# Mutating a minibinder against a DsrE family protein

The target is a DsrE family protein from Actinomycetes.

Target sequence: MTAHLLIESGGPQTGPACERFLGDAARLARDGHQVVLFLVENGVTAAVPGTAPGVETFLSDGGELWVDTFSAAQRALPADDLTPRARLVEMDDVAAKLLEPRIRAVWH

Starting binder sequence: MKSEILEIEYFDDYTKYTILFEDENGEKQIVYLYFDRYNRILYIQAEGEPITEIEPLPDDESLN

Predicted structure:
């Protein structure tokens, strides 16, 4: 099993590195890997429709999008403001994912 | 598998989550998750096991 947990914390407003990381995530999903993109801190803004083209590509390529509930609440982003494809998660969901066999976790 | 966050401890540099997992047989495991938002550091440790650190990716590198 080749599963990835990819964590993005900077978001699109911090420069081009975010879109590059999202492109890598989309490539992995397109190649048939199981990929979860977990947005934390300012990264949660990428889940707002129209904010980050890389997220739309990632989802189209079969990726799964997680948004940190705490970070979204801190930024006054209700679920209705996020893409309907986003799953709001808690850190126990993240821990469970990290405990999966052969998980690869990378934080940008 | 079932899970419950038992405790959240806020420190200056990081947040520590204490998480209870229960498998299908009722066997329980405590897991600690250490989350440093500022330095992009994440550790996970099942109770009684070594800590596992998450791979950082620098801004100037691509994921392979």
């Amino acid at each position: 099993m080749t599963a990835h947990l990819l964590i993005e914390s900077g978001g699109p407003q911090t420069g081009p590195a975010c879109e590059r990381f999202l492109g890598d995530a989309a490539r992995l999903a397109r190649d048939g890997h199981q990929v979860v993109l977990f947005l934390v801190e300012n990264g949660v803004t990428a889940a707002v429709p129209g904010t980050a083209p890389g997220v739309e590509t990632f989802l189209s390529d079969g990726g799964e999008l997680w948004v940190d509930t705490f970070s979204a609440a801190q930024r006054a982003l209700p679920a209705d403001d996020l893409t309907p494809r986003a799953r709001l998660v808690e850190m126990d969901d993240v821990a469970a994912k990290l405990l999966e066999p052969r998980i690869r976790a990378v934080w940008h | 598998m079932k899970s419950e966050i038992l405790e959240i401890e806020y420190f200056d540099d990081y947040t520590k989550y204490t998480i209870l997992f229960e498998d299908e047989n009722g066997e329980k495991q405590i897991v600690y998750l250490y989350f440093d938002r500022y330095n992009r550091i994440l550790y996970i440790q099942a109770e009684g096991e070594p800590i596992t650190e998450i791979e950082p990716l620098p801004d100037d590198e691509s994921l392979n």

All structures and outcomes here are computed rather than measured, so read each effect on binding as a prediction.

## I5D+E55Q

If I5D+E55Q were made, would binding to the target suffer? Yes, binding is predicted to suffer, so the starting design remains the incumbent, the best design so far.

On the binder's first strand, I5 rests against target D92. Aspartate loses that contact and brings a like charge nearby, which may repel. On the fifth strand, Q55 gives up the glutamate's salt bridge to target R104 and its backbone hydrogen bonds to target A105 and W107. This mutant alone cannot show which mutation is responsible.

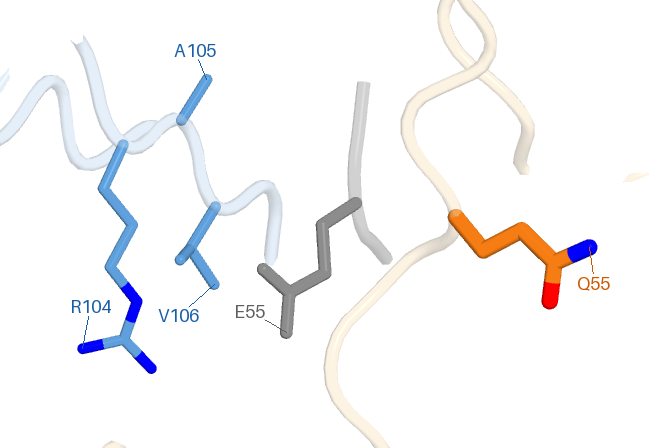
E55Q beside target R104, A105 and V106, with the old side chain in gray, the new one in orange and target residues in blue. Only one of the repeated predictions is pictured each time, with dashes for its possible hydrogen bonds; the text follows the consensus of the predictions, so the two can differ.

## F21Y+I54M

With F21Y+I54M, is binding to the target tightened or loosened? Loosened, by the look of the model, and neither mutation is kept.

Binder F21, on the second strand, lies against A95, A96 and L99 of a target helix. Tyrosine keeps A96 but trades the other packing for hydrogen bonds to the target backbone at D92 and A96. On the fifth strand, M54 keeps target A105 and reaches I7, but leaves L98 and V106. Poorer nonpolar fit at either site could be the cost.

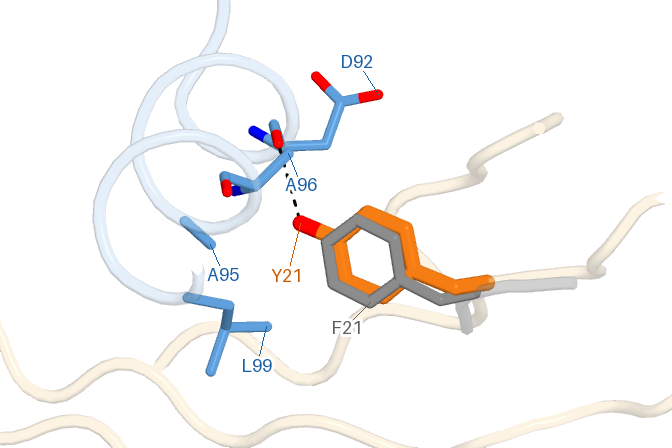
F21Y with target D92, A95, A96 and L99.

## E55D

Would E55D likely compromise the binder's hold on the target? Unlikely; the predicted hold stays about the same, and the incumbent stands.

Aspartate keeps the charge on a shorter side chain. It loses the salt bridge to target R104, the packing against V106 and the backbone pairing with A105 and W107, and now only grazes W107. These contacts appear dispensable, which turns suspicion toward I5D in the first mutant.

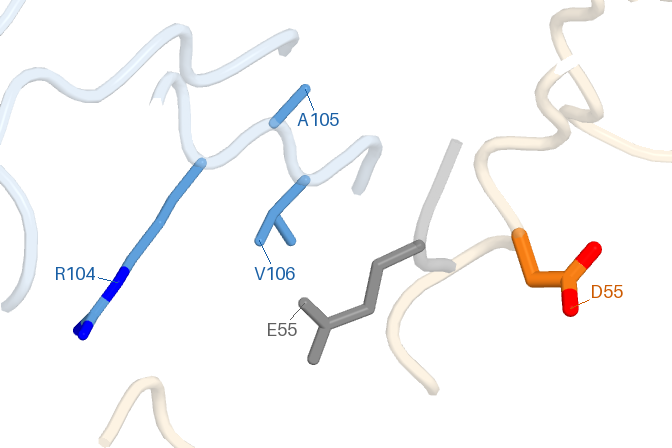
E55D with target R104, A105 and V106.

## L63N

If L63N were made, would binding suffer? Yes, computed binding would suffer, so leucine stays.

In the binder's tail, L63 nestles among target L6, F21, D24 and V106, with backbone hydrogen bonds to D24 and R27. Asparagine holds no lasting contact, and binder L57 also comes away from target F21. The leucine probably pins the tail to a largely nonpolar patch, a job that a polar amide of similar size does poorly.

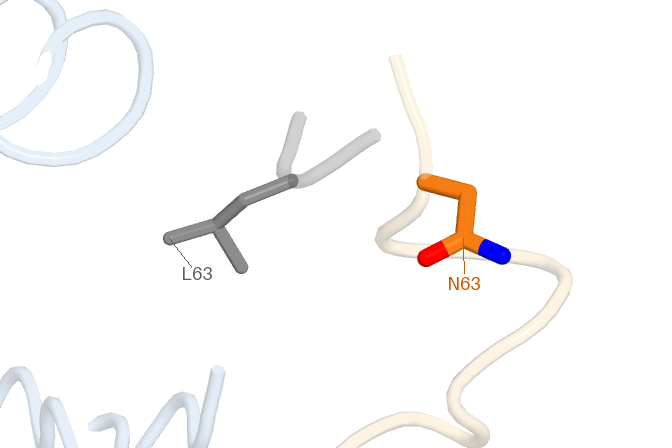
L63N, with the old binder laid onto the new pose and no target residue near enough to be drawn.

## E55W

Does E55W tighten or loosen binding to the target? Seemingly neither, according to the prediction, and glutamate is retained.

Like aspartate, the bulky tryptophan gives up the salt bridge to target R104 and the backbone pairing, merely brushing target W107. Elsewhere, binder R40 gains a hydrogen bond to the backbone of target H108. That such different replacements are tolerated suggests little depends on the side chain at binder position 55.

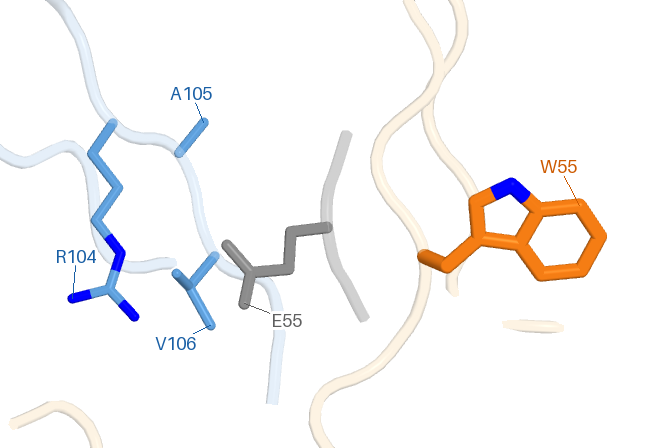
E55W with target R104, A105 and V106.

## F21L

Would F21L likely compromise the hold on the target? Unlikely; the modelled hold tightens, and this mutant becomes the incumbent.

Leucine itself touches less, keeping target A96 but not A95 or L99. Around it, however, binder M1 reaches target A96, binder I19 meets target A95, and binder E4 makes a backbone hydrogen bond to target D92, although binder L42 loses target L98. A smaller nonpolar side chain may let the first two strands settle more closely against the helix.

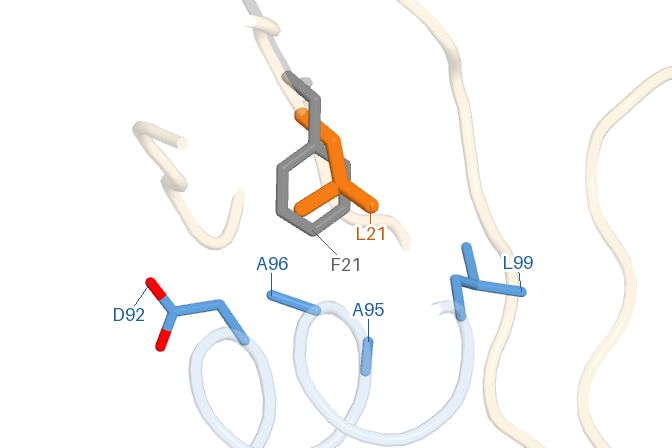
F21L with target D92, A95, A96 and L99.

## Q29F

If Q29F were added, would binding suffer? No, it is expected to hold steady, and the mutation is not carried forward.

On the binder's third strand, Q29 hardly reaches target L99, whereas phenylalanine packs against it, a natural nonpolar pairing. Other contacts shift both ways: binder L42 regains target L98, for example, while binder I19 loses target A95. The gains and losses may simply cancel.

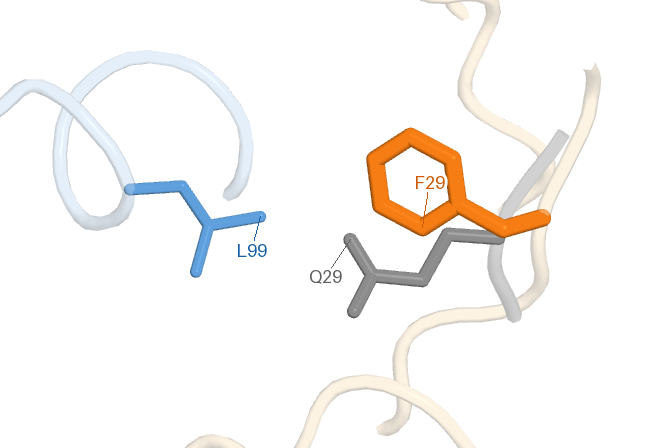
Q29F with target L99.

## L33Y+I41Q

With L33Y+I41Q, is binding tightened or loosened? Loosened, going by the prediction, so the F21L design remains the incumbent.

Binder L33, on the third strand, touches target M91 and A95. Tyrosine keeps M91 but exchanges A95 for V94 and L98, and its large ring and hydroxyl may sit awkwardly in these nonpolar surroundings. Binder position 41, on the fourth strand, only skims target W107 before and after, but that does not rule out an effect of the glutamine.

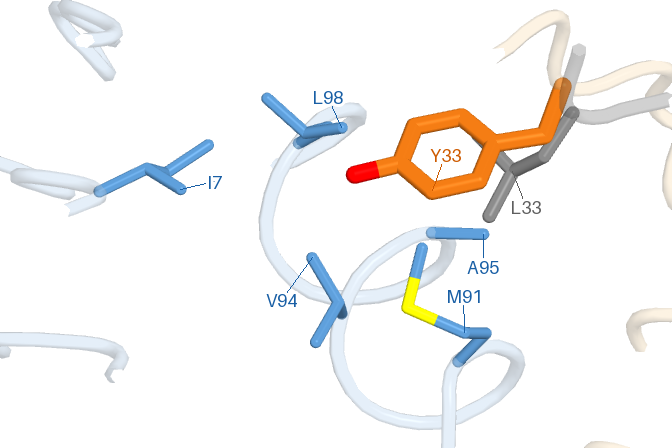
L33Y with target I7, M91, V94, A95 and L98.

## L33I

Is L33I likely to compromise the binder's hold? No; the computed hold stays about the same, and leucine is kept.

Isoleucine meets the same target residues, M91 and A95, and binder I19 picks up contact with target M91. With size and nonpolar character preserved, a change in branching seems to matter little here.

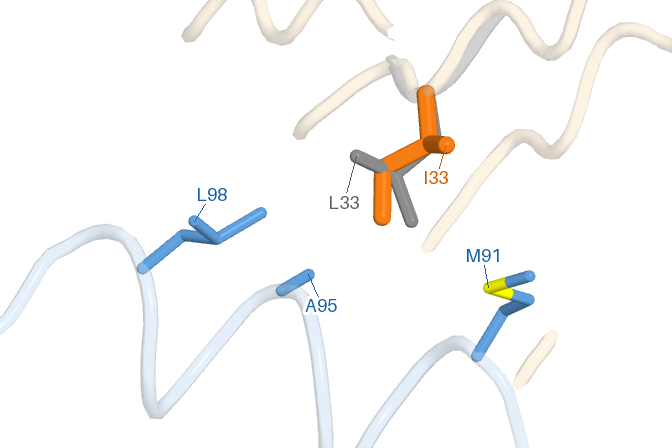
L33I with target M91, A95 and L98.

## F35W+L42K

If F35W+L42K were made, would binding suffer? No, predicted binding would actually improve, and both mutations join F21L in the incumbent.

On the third strand, binder F35 lies against target V40, E41 and W107. Tryptophan instead spans target I7, V40 and M91 and forms a hydrogen bond to E41, which a phenyl ring cannot do. On the fourth strand, K42 still rests on target W107, as lysine's long hydrocarbon stem allows.

Binder N39 also gains a hydrogen bond to target S9, and binder I54 engages target W107, while binder R37 loses its salt bridge to target E41. Tryptophan's mix of bulk and polarity is an appealing explanation, but neither mutation is tested alone, so the credit belongs to the pair.

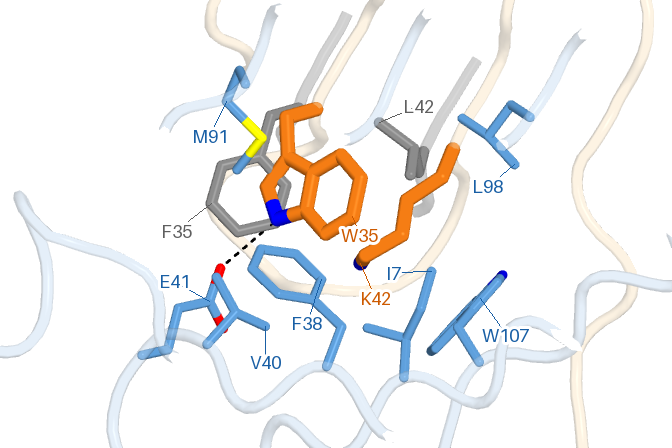
F35W+L42K with target I7, F38, V40, E41, M91, L98 and W107.

## S62I

With S62I, does binding tighten or loosen? Seemingly neither in the model, so the incumbent is unchanged.

Binder S62 sits in the tail and only grazes target R20 and D24. Isoleucine does the same, and those charged residues presumably offer little to a nonpolar side chain. Binder W35 adds contact with target F38, without evident benefit.

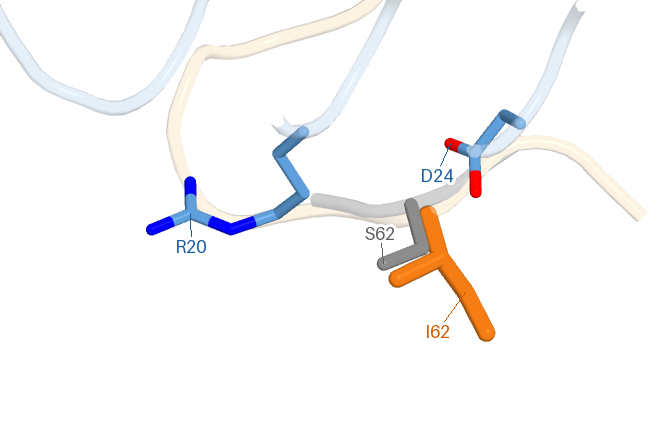
S62I with target R20 and D24.

## S3Y

Would S3Y likely compromise the hold on the target? Yes, the prediction is far worse, and the mutation is discarded.

On the binder's first strand, the small S3 sits against target D92 and forms a hydrogen bond to it. With tyrosine, the binder cannot be placed reliably on the target, so there are no new contacts to interpret. The ring plausibly cannot fit where serine does, even though both carry a hydroxyl.

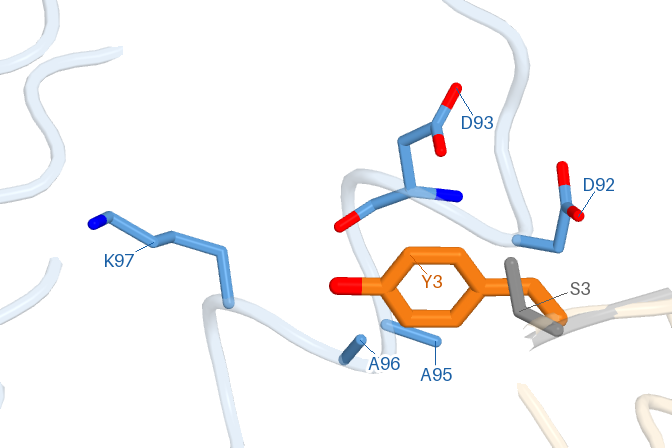
S3Y laid onto the earlier design's pose, with target D92, D93, A95, A96 and K97.

## I41M

If I41M were made, would binding suffer? No, it is predicted to improve, and the incumbent now carries I41M as well.

Methionine, like isoleucine at this fourth-strand position, makes only glancing contact with target W107. Binder W35 gains packing against target F38, but that also happens with S62I, to no advantage. The contacts do not explain this result.

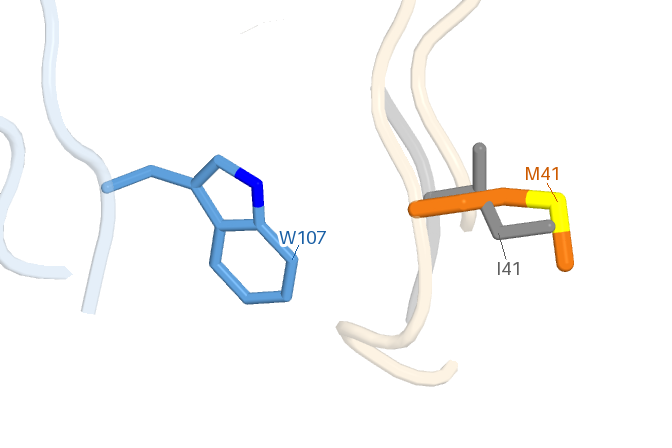
I41M with target W107.

## R40K+A46V

With R40K+A46V, is binding tightened or loosened? Neither, by the look of the prediction, and both mutations are left behind.

In a binder loop, K40 preserves arginine's positive charge and its marginal contact with target W107. On the fourth strand, V46 reaches target L99, where alanine has no stable contact. As with Q29F, extra packing on L99 comes without a clear gain.

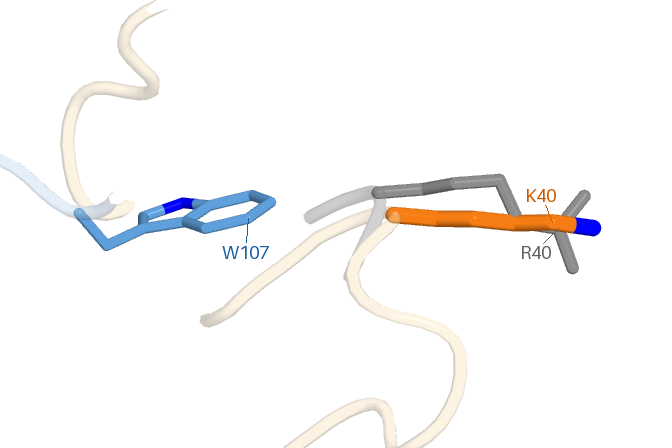
R40K with target W107.

## R40K+S62I

Would R40K+S62I likely compromise the binder's hold? Unlikely; the hold is expected to stay the same, and the incumbent stands.

Both loop positions remain on the fringe, with binder K40 brushing target W107 and binder I62 skimming target R20 and D24. No contact is made or broken elsewhere, which fits the outcome.

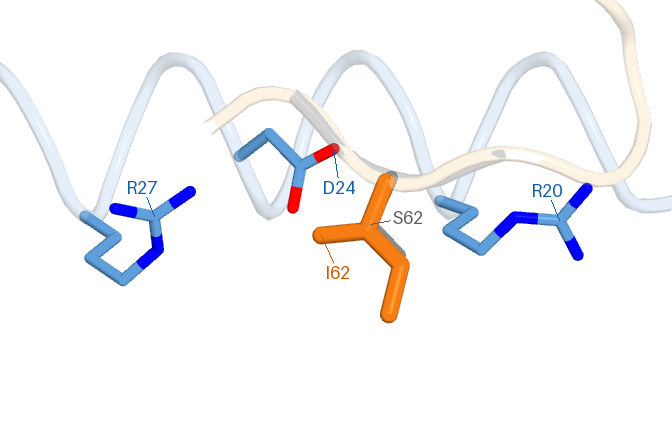
S62I with target R20, D24 and R27.

## S62I in the I41M background

If S62I alone were added to this incumbent, would binding suffer? No, modelled binding would hold steady, and serine stays.

The faint contacts shift from target R20 and D24 to D24 and R27, all charged residues on one helix. Unlike its neighbour L63, binder position 62 appears to anchor nothing.

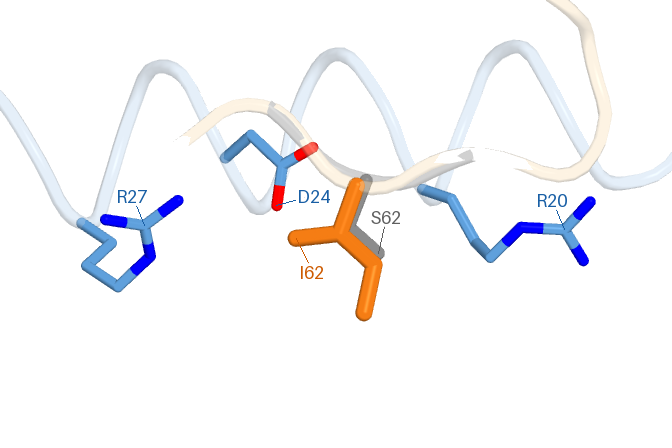
S62I with target R20, D24 and R27.

## P56Y

Does P56Y tighten or loosen binding? Seemingly neither, as computed, so proline is retained.

On the binder's fifth strand, P56 leans on target W107, and tyrosine does likewise. Either ring can lie against a tryptophan, and the larger one finds no additional partner.

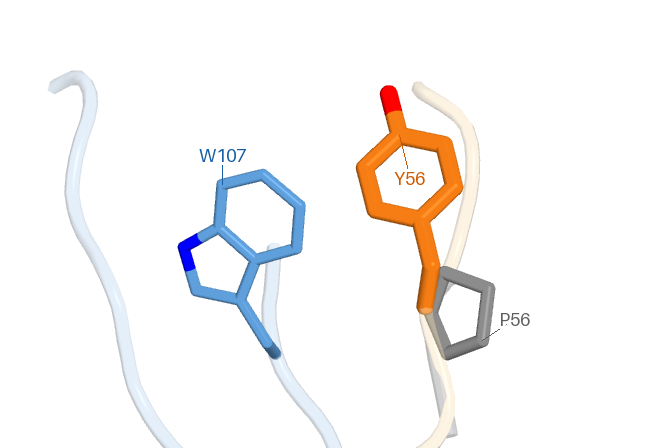
P56Y with target W107.

## L33V

Would L33V likely compromise the hold on the target? Yes, the predicted hold weakens, and the incumbent keeps leucine.

Valine still touches target M91, which binder I19 now meets too, while binder L63 trades target L28 for target F21. These shifts give no clear cause. Since isoleucine is tolerated at position 33, valine may be just too small to fill the space against the helix.

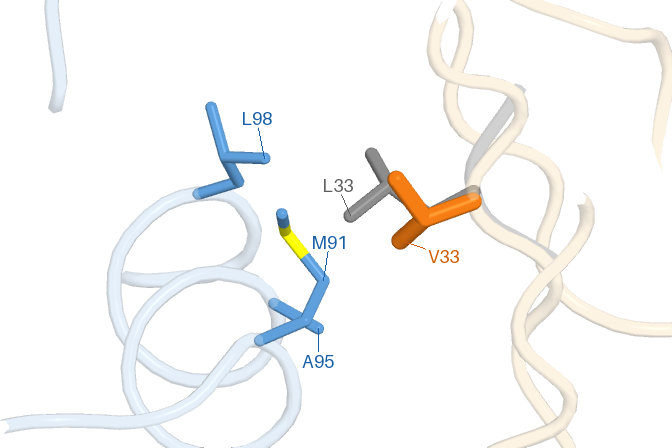
L33V with target M91, A95 and L98.

## F21L+F35W+I41M+L42K

The best design overall carries F21L+F35W+I41M+L42K. It is predicted to bind far better than the starting design, and its interface is modelled with confidence.

Final binder sequence: MKSEILEIEYFDDYTKYTILLEDENGEKQIVYLYWDRYNRMKYIQAEGEPITEIEPLPDDESLN

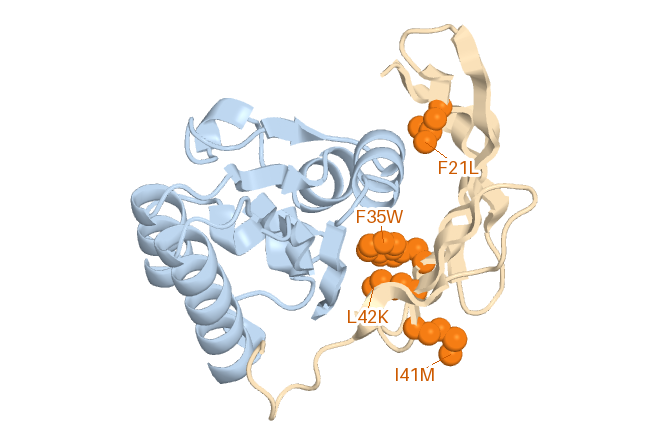
The whole final complex, with the target in pale blue, the binder in pale orange and side chains that differ from the start as orange spheres.

## What this target wants from a binder

Along the target helix from M91 to L99, the predictions favor closely fitted binder side chains: a small serine at position 3 to bond with target D92, leucine at 21, and leucine or isoleucine at 33. They argue against tyrosine at 3 and valine at 33. Aspartate at 5 and tyrosine at 21 or 33 also look risky, though each appears only alongside another mutation.

Over the target's strands, the predictions favor binder W35 together with K42, the tryptophan covering a nonpolar patch and bonding to target E41 while the lysine lies on target W107. Methionine is preferred at binder position 41, for reasons that remain unclear. In the tail, binder L63 appears to be a nonpolar anchor near target L6 and V106, and a polar replacement is best avoided.

The mutations tried at binder positions 29, 40, 46, 55, 56 and 62 leave predicted binding about the same, apart from E55Q in company with I5D. Keeping the salt bridge to target R104 or adding contact with target L99 seems to matter less than getting size and polarity to suit the main contact sites.